Interviewer: A methionine sits among arginines on a helix of our target, an aminomethyl transferase family protein from Chloroflexota. Facing it is an 83-residue minibinder.

The target sequence is: MNLQEWYQQSGGSLATDGIPLHFGDQTAEYNAAHAHAVLMDRSHEGRLETTGRDRLEIIQRISTNDVGHMAANEGRPTILTSPTGRIIDRLVAYNHGDKALITTEPGRGPAVRDYLQRQVFFNDEARIQDLGISTKQFTLHGPQAEAIVQIFAPQAGKQSYLECVDAQIDGVEVVFLKRKPLVGTQWVMIIPNEKAVEVWQSILTAGEQFGIQPAGSLTFNVLRIESGRPGVGHELSTDFIPLEAGLWDEVSFKKGCYTGQEIIARMESRNKLAKTMVTLNLSEMVESPVTLRVDGNTIGTLTSSVVTPHGEVVGIGFVKVPVAEAGKEVMVGENGVTAHILTLAGAQPPVLENR

The starting binder is: MTKEEMRAKFQALIDKYGPEETQRRFEAGADNPDNPFAKDAAEILEEVGDQINSAEGIFYDVVYENGIPIDDALFDFINDAFY

Predicted starting complex, target first:
């Protein structure tokens, strides 16, 4: 019985790429993510490996964060940018032994592999391998997720965000990645294809005492939007620069040259950022993209929206900086729908700490 | 409007004035009534509608490709003209 057959027998409804959308009860999945733990198959996110002397340098010179000075097992998110600083892709790079492990956004693995391969010149020693054809990616989310990971990797409680640890699940070698959470805690596990069913079942069995449930991408999307996490094709696109999308922690202002640096650095140093990402509560569901207005004037764009299992309507949008205030009411489109800003989304620039 | 159409319209706009005059028109400002570049840009942006963020990104790319400095005058022009 393969993994997709197991999902279907468990009530799973699969997308065309074989990734579960849900396991029969989206309300229960959503509630478990907030109160307990959920296990998800996120194998449509990309997994790449680079090797050789220049395995990190090829990423360093074309992306926004300093990935060239990572400690052993340290990971850092970094943004692939255009020459004008526009977001192409978001990666997380890990210094993993004599290799670098790279994770990408959903559906972006092959494109990022091809892009990195084009950045390797004749005097570089760097090789790129796509691990997506030989591995699965499972994630745990929720306040009990780390306790489940600690059954297999007792040292997990000592790890900082964006660190990796190697451990075993029932004799299977697994790389564990601690991620910044959507809810509670988040752990990513990379598993050999041939062991994926065994590992999936082992995690569910171990997690029973913690209220684990399998969950699908429909729940992930609600968690993403609620938490203000930018998404590929929505906030992670060439329409925006990293600083607009709350990605201040994923840009180094101290590193050497990288693609798009001049524009990003000038906007930061000159305080020229005109818009920023926020989360919103909407009066009713409206499909993105759609304009946001105050007093009839366009002040932004709604870029993501979803109805939660509890009937709330939440979204992500970009608004002019003067409008970006919790509680501010805006109009959504032209049909009487209202929204109010809940939070600034993502990492924020330093406040005036030197006063 | 497609991204290809937006690019063509912004390129044609820059071609009409040339790079050096375009830069001076950024410095003149989007709200300046004596800035014909700003009026021409506004006509394009009216057709763009809800795709304003795509238009902004493409405009930066076209300006960059034409060798026009990406500076404070451009940032202010875009913030005033697009938003």
């Amino acid at each position: 019985m393969n993994l997709q057959e197991w999902y279907q027998q468990s009530g799973g409804s699969l997308a065309t790429d074989g990734i579960p959308l849900h396991f029969g009860d989206q309300t229960a999945e959503y509630n478990a993510a907030h109160a307990h733990a959920v296990l998800m198959d996120r194998s449509h996110e990309g997994r790449l490996e680079t090797t050789g002397r220049d395995r990190l340098e090829i990423i360093q010179r074309i992306s926004t964060n300093d990935v060239g000075h990572m400690a052993a097992n340290e990971g850092r998110p970094t943004i692939l940018t255009s020459p004008t600083g526009r977001i192409i892709d978001r990666l997380v790079a890990y210094n993993h032994g004599d290799k670098a492990l790279i994770t990408t956004e959903p559906g972006r693995g092959p494109a990022v592999r091809d892009y990195l391969q084009r950045q390797v010149f004749f005097n570089d020693e760097a090789r790129i391998q796509d691990l997506g054809i030989s591995t699965k990616q499972f994630t745990l989310h929720g306040p009990q997720a780390e306790a489940i990971v600690q059954i297999f990797a007792p040292q997990a409680g000592k790890q900082s965000y964006l660190e990796c640890v190697d451990a075993q699940i029932d004799g299977v070698e697994v790389v564990f990645l601690k991620r910044k959470p959507l809810v509670g805690t988040q752990w990513v596990m990379i598993i050999p294809n041939e062991k994926a069913v065994e590992v999936w079942q082992s995690i569910l069995t171990a997690g029973e005492q913690f209220g684990i449930q399998p969950a699908g991408s429909l729940t992930f999307n609600v968690l993403r939007i609620e938490s203000g996490r930018p998404g590929v094709g929505h906030e992670l696109s060439t329409d925006f620069i990293p600083l607009e999308a709350g990605l201040w922690d994923e840009v180094s202002f101290k590193k050497g040259c990288y693609t798009g640096q001049e524009i990003i650095a000038r906007m930061e140093s000159r305080n020229k950022l005109a818009k920023t990402m926020v989360t919103l509560n909407l009066s009713e569901m409206v499909e993105s993209p759609v304009t946001l207005r105050v007093d009839g004037n366009t002040i932004g764009t709604l870029t993501s929206s979803v109805v939660t299992p509890h009937g709330e309507v939440v979204g992500i949008g970009f608004v002019k900086v003067p409008v970006a205030e919790a509680g501010k009411e805006v109009m959504v489109g032209e049909n009487g729908v209202t929204a109010h800003i809940l939070t600034l989304a993502g990492a924020q620039p330093p406040v005036l700490e030197n006063r | 409007m497609t991204k290809e159409e937006m690019r063509a319209k912004f390129q044609a706009l820059i071609d009409k004035y040339g790079p050096e005059e375009t830069q001076r028109r950024f410095e003149a400002g989007a709200d300046n009534p004596d800035n014909p570049f700003a009026k021409d840009a506004a006509e394009i942006l009216e057709e763009v509608g809800d795709q304003i963020n795509s238009a902004e990104g493409i405009f930066y790319d076209v300006v960059y490709e034409n060798g026009i400095p990406i500076d404070d005058a451009l940032f202010d022009f875009i913030n005033d003209a697009f938003y």

What do your verdicts rest on?

Designer: Every structure is computed, and so is every binding outcome drawn from it; nothing is measured.

Interviewer: In the first round, is there any binding benefit from D76L?

Designer: None; it's a predicted liability. Binder D76, on helix 5, forms a salt bridge with target K272, which leucine only grazes. Losing that charge pair probably explains the drop. The starting design remains the current lead.

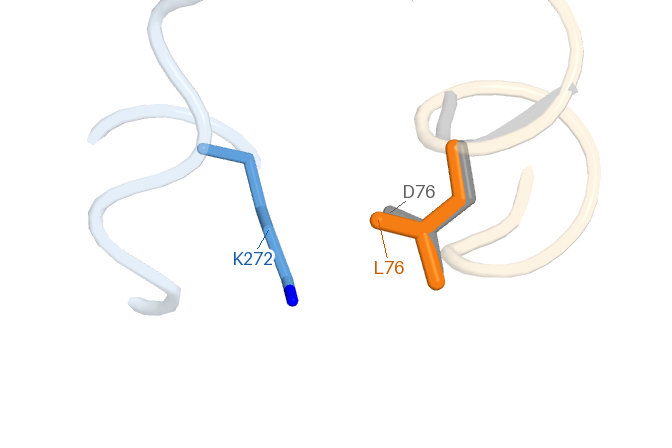
D76L beside target K272, with the old side chain gray, the new one orange and the target blue. Here and below, any dashes link polar atoms that lie close in one sampled model; the text goes by what most predictions agree on, which may be fewer bonds.

Interviewer: What verdict would you give D15N with S54I?

Designer: Unfavourable; predicted binding falls sharply. Binder S54, on helix 4, hydrogen-bonds to target D239. Isoleucine has no hydroxyl to offer and hardly meets that aspartate. Position 15, on binder helix 1, has no stable target contact either way, so I suspect S54I, though the pairing prevents certainty.

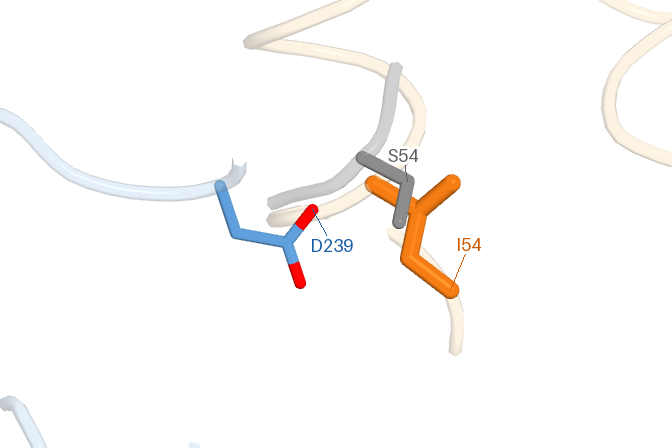
S54I with target D239.

Interviewer: G57E with Y60L: tighter, looser or the same?

Designer: About the same, as modelled, so neither is kept. On binder helix 4, G57 only brushes target R86 and T238. Glutamate rests against both and hydrogen-bonds to T238, but brings its negative charge near target D239. Meanwhile, Y60L shifts that side chain's contact from target R86 to T84. Gains and costs may cancel.

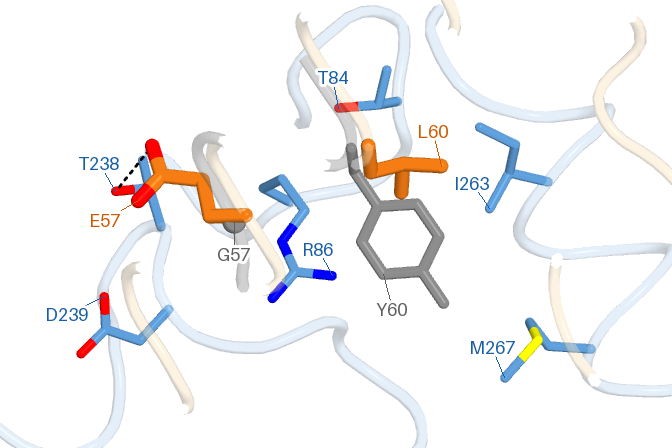
G57E and Y60L among target T84, R86, T238, D239, I263 and M267.

Interviewer: Does binding gain anything from F75E?

Designer: No, the prediction is a large loss. Binder F75, on helix 5, nestles against target I263, R266, M267 and K272. Glutamate trades that for salt bridges to target R266 and R270. Although the patch is positively charged, it seems to need a partner for its nonpolar surface, including the carbon stems of arginine and lysine.

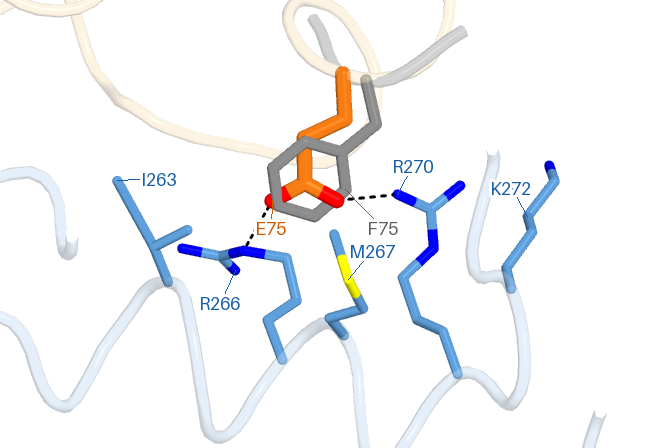
F75E with target I263, R266, M267, R270 and K272.

Interviewer: And your verdict on F75A?

Designer: Unfavourable; computed binding drops steeply. Of the ring's partners, alanine keeps only a faint contact with target M267, and binder N79 also loses its contact with target A274. Being nonpolar is apparently insufficient here without the bulk to cover the patch.

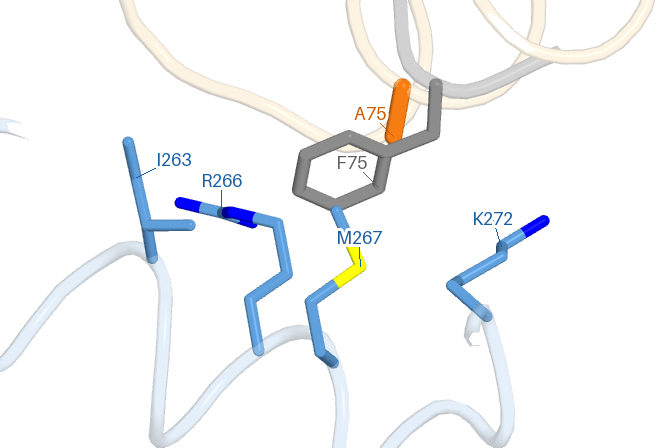
F75A with target I263, R266, M267 and K272.

Interviewer: Is binding tighter, looser or unchanged with E56D and D72P?

Designer: Much looser, by prediction. At binder position 56, aspartate keeps the salt bridge to target K275 and adds one to R86, while staying near the target's like-charged E244. On binder helix 5, D72 lies against target R270 and K272 and forms a salt bridge with R270; proline merely leans on R270. The lost charge is a plausible cause, but I can't separate the mutations.

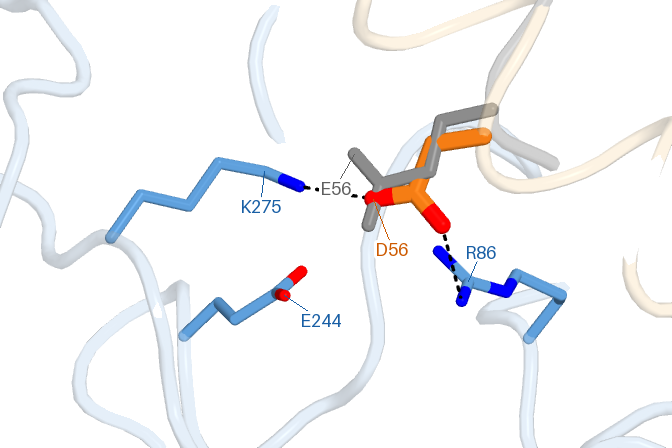
E56D with target R86, E244 and K275.

Interviewer: Any benefit from D72Y by itself?

Designer: None; it's expected to weaken binding. Tyrosine lies along target R266 and R270 and hydrogen-bonds to S269, but gives up the R270 salt bridge and the K272 contact. I infer that a negative charge serves this position better than added aromatic surface.

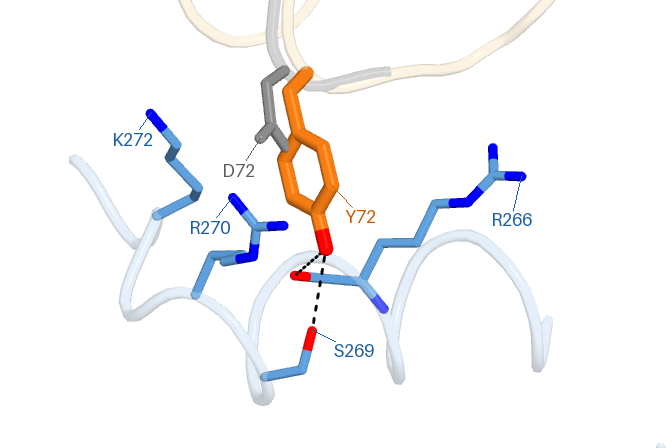
D72Y with target R266, S269, R270 and K272.

Interviewer: How would you judge G57A?

Designer: Favourable; predicted binding goes up, and this becomes the current lead. Where glycine skims target R86 and T238, alanine settles against R86 and D239. Binder K3 also gains a salt bridge to target D239, and binder I70 a backbone hydrogen bond to target R266. The methyl probably fills a gap without the charge that glutamate brings, and alanine generally steadies a helix better than glycine.

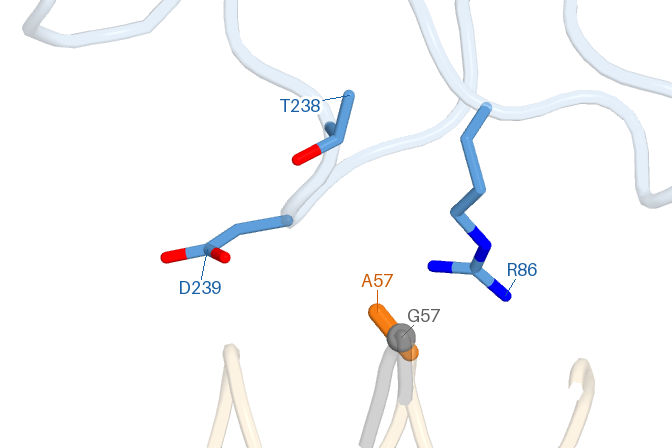
G57A with target R86, T238 and D239.

Interviewer: Tighter, looser or the same for Y64Q with D72I?

Designer: Far looser than the current lead, as computed. Binder Y64, on helix 4, covers target P83 and T84, whereas glutamine keeps only T84. Isoleucine at binder position 72 still meets target R270, but loses the salt bridge and the contact with target K272. The bridge from binder K3 to target D239 also disappears. Either mutation, or both, could be responsible.

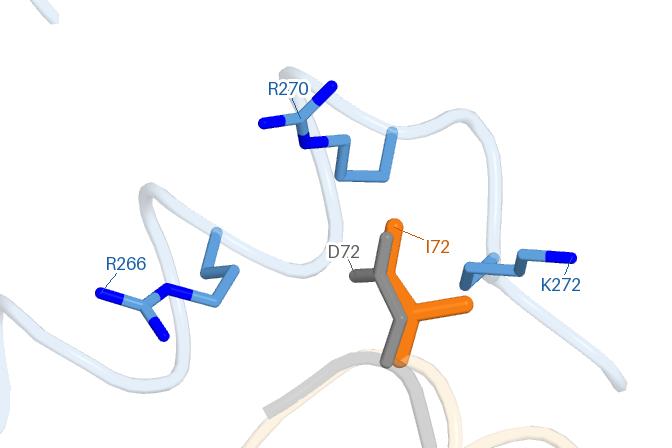
D72I with target R266, R270 and K272.

Interviewer: Is there a binding benefit from D31K with N53A?

Designer: Yes, a predicted benefit, and both join G57A in the current lead. Binder N53, on helix 4, contacts target D239 and F240 and hydrogen-bonds to T301; alanine retains just F240. Nearby, binder D50 now rests on target V290 and hydrogen-bonds to the backbone and side chain of T291, although binder N79 and Y83 lose hydrogen bonds. A smaller residue may let the binder's D50 loop seat better. Binder loop position 31 makes no lasting target contact before or after, but its contribution can't be excluded.

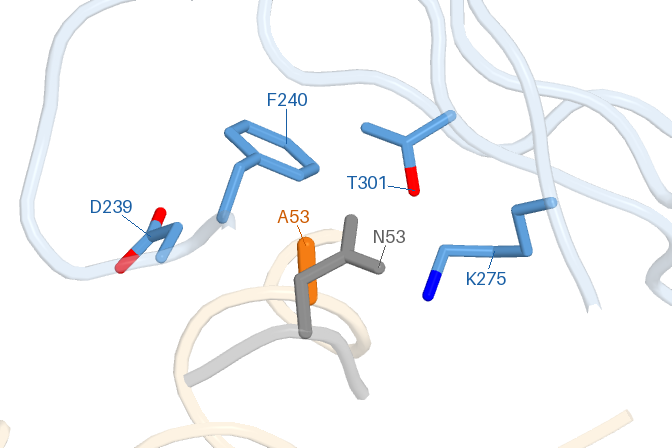
N53A with target D239, F240, K275 and T301.

Interviewer: What's the verdict on K39S with I52V?

Designer: Neutral; modelled binding is flat, and the current lead stands. Position 39, on binder helix 3, has no settled contact with the target in either form. At position 52, on binder helix 4, isoleucine and valine both only skim target T291, T298 and T301.

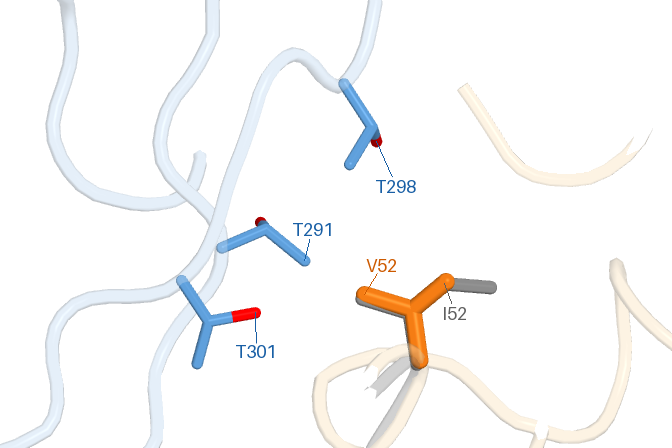
I52V with target T291, T298 and T301.

Interviewer: And R25F with I52V: tighter, looser or the same?

Designer: Much the same in the prediction, so neither carries forward. Neither arginine nor phenylalanine at position 25, on binder helix 2, engages the target consistently, and valine keeps the same glancing contacts.

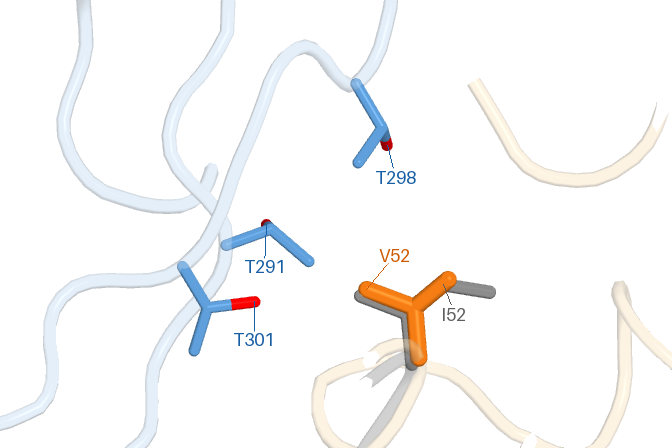
I52V beside target T291, T298 and T301.

Interviewer: Does I52V alone bring any benefit?

Designer: No benefit and no harm is predicted, so isoleucine stays. Valine lightly touches the same target threonines, plus G300. With such marginal contact, trimming a carbon probably matters little.

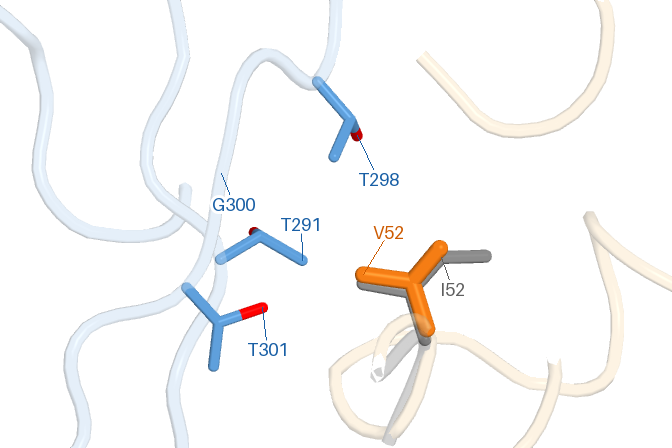
I52V with target T291, T298, G300 and T301.

Interviewer: What verdict does A28E with I52V get?

Designer: Neutral; expected binding holds level, and neither is adopted. Position 28, on binder helix 2, finds no steady target partner as alanine or glutamate, while valine again stays at the fringe of the interface.

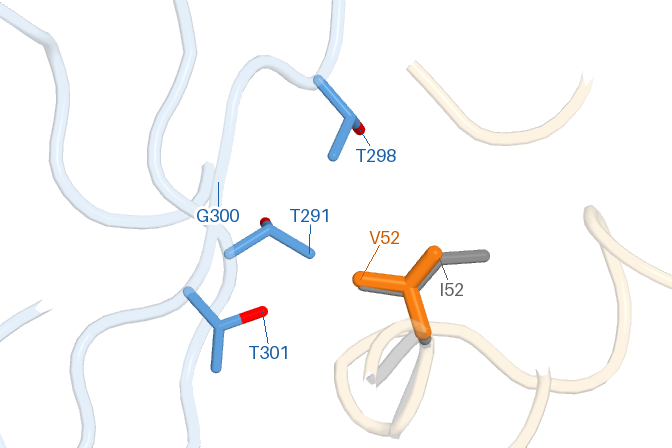
I52V beside target T291, T298, G300 and T301.

Interviewer: Which design comes out best overall?

Designer: The one carrying D31K, N53A and G57A. Its predicted binding is far better than the starting design's, and its interface is modelled with confidence.

Its sequence is: MTKEEMRAKFQALIDKYGPEETQRRFEAGAKNPDNPFAKDAAEILEEVGDQIASAEAIFYDVVYENGIPIDDALFDFINDAFY

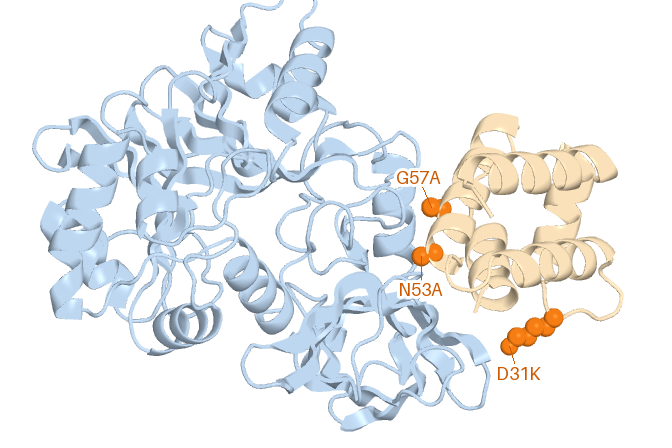
The whole final complex, with the target pale blue, the binder pale orange and the side chains that differ from the start as orange spheres.

Interviewer: So what does this target want from a binder?

Designer: On binder helix 5, the predictions favour a large nonpolar side chain, F75, against the target patch around I263 and M267. Beside it they favour acids: binder D72 pairs with target R266 and R270 in the best design, and binder D76 with target K272.

On binder helix 4, they favour alanine at 57, against target R86 and D239. Paired mutations more tentatively support binder A53 against target F240, the hydroxyl of binder S54 for target D239, and the ring of binder Y64 over target P83 and T84. Binder position 52 accepts isoleucine or valine.

The predictions argue against shrinking or charging binder F75, or swapping its neighbouring acids for uncharged, greasier residues. Salt bridges appear most useful around that nonpolar contact, and make a poor substitute for it.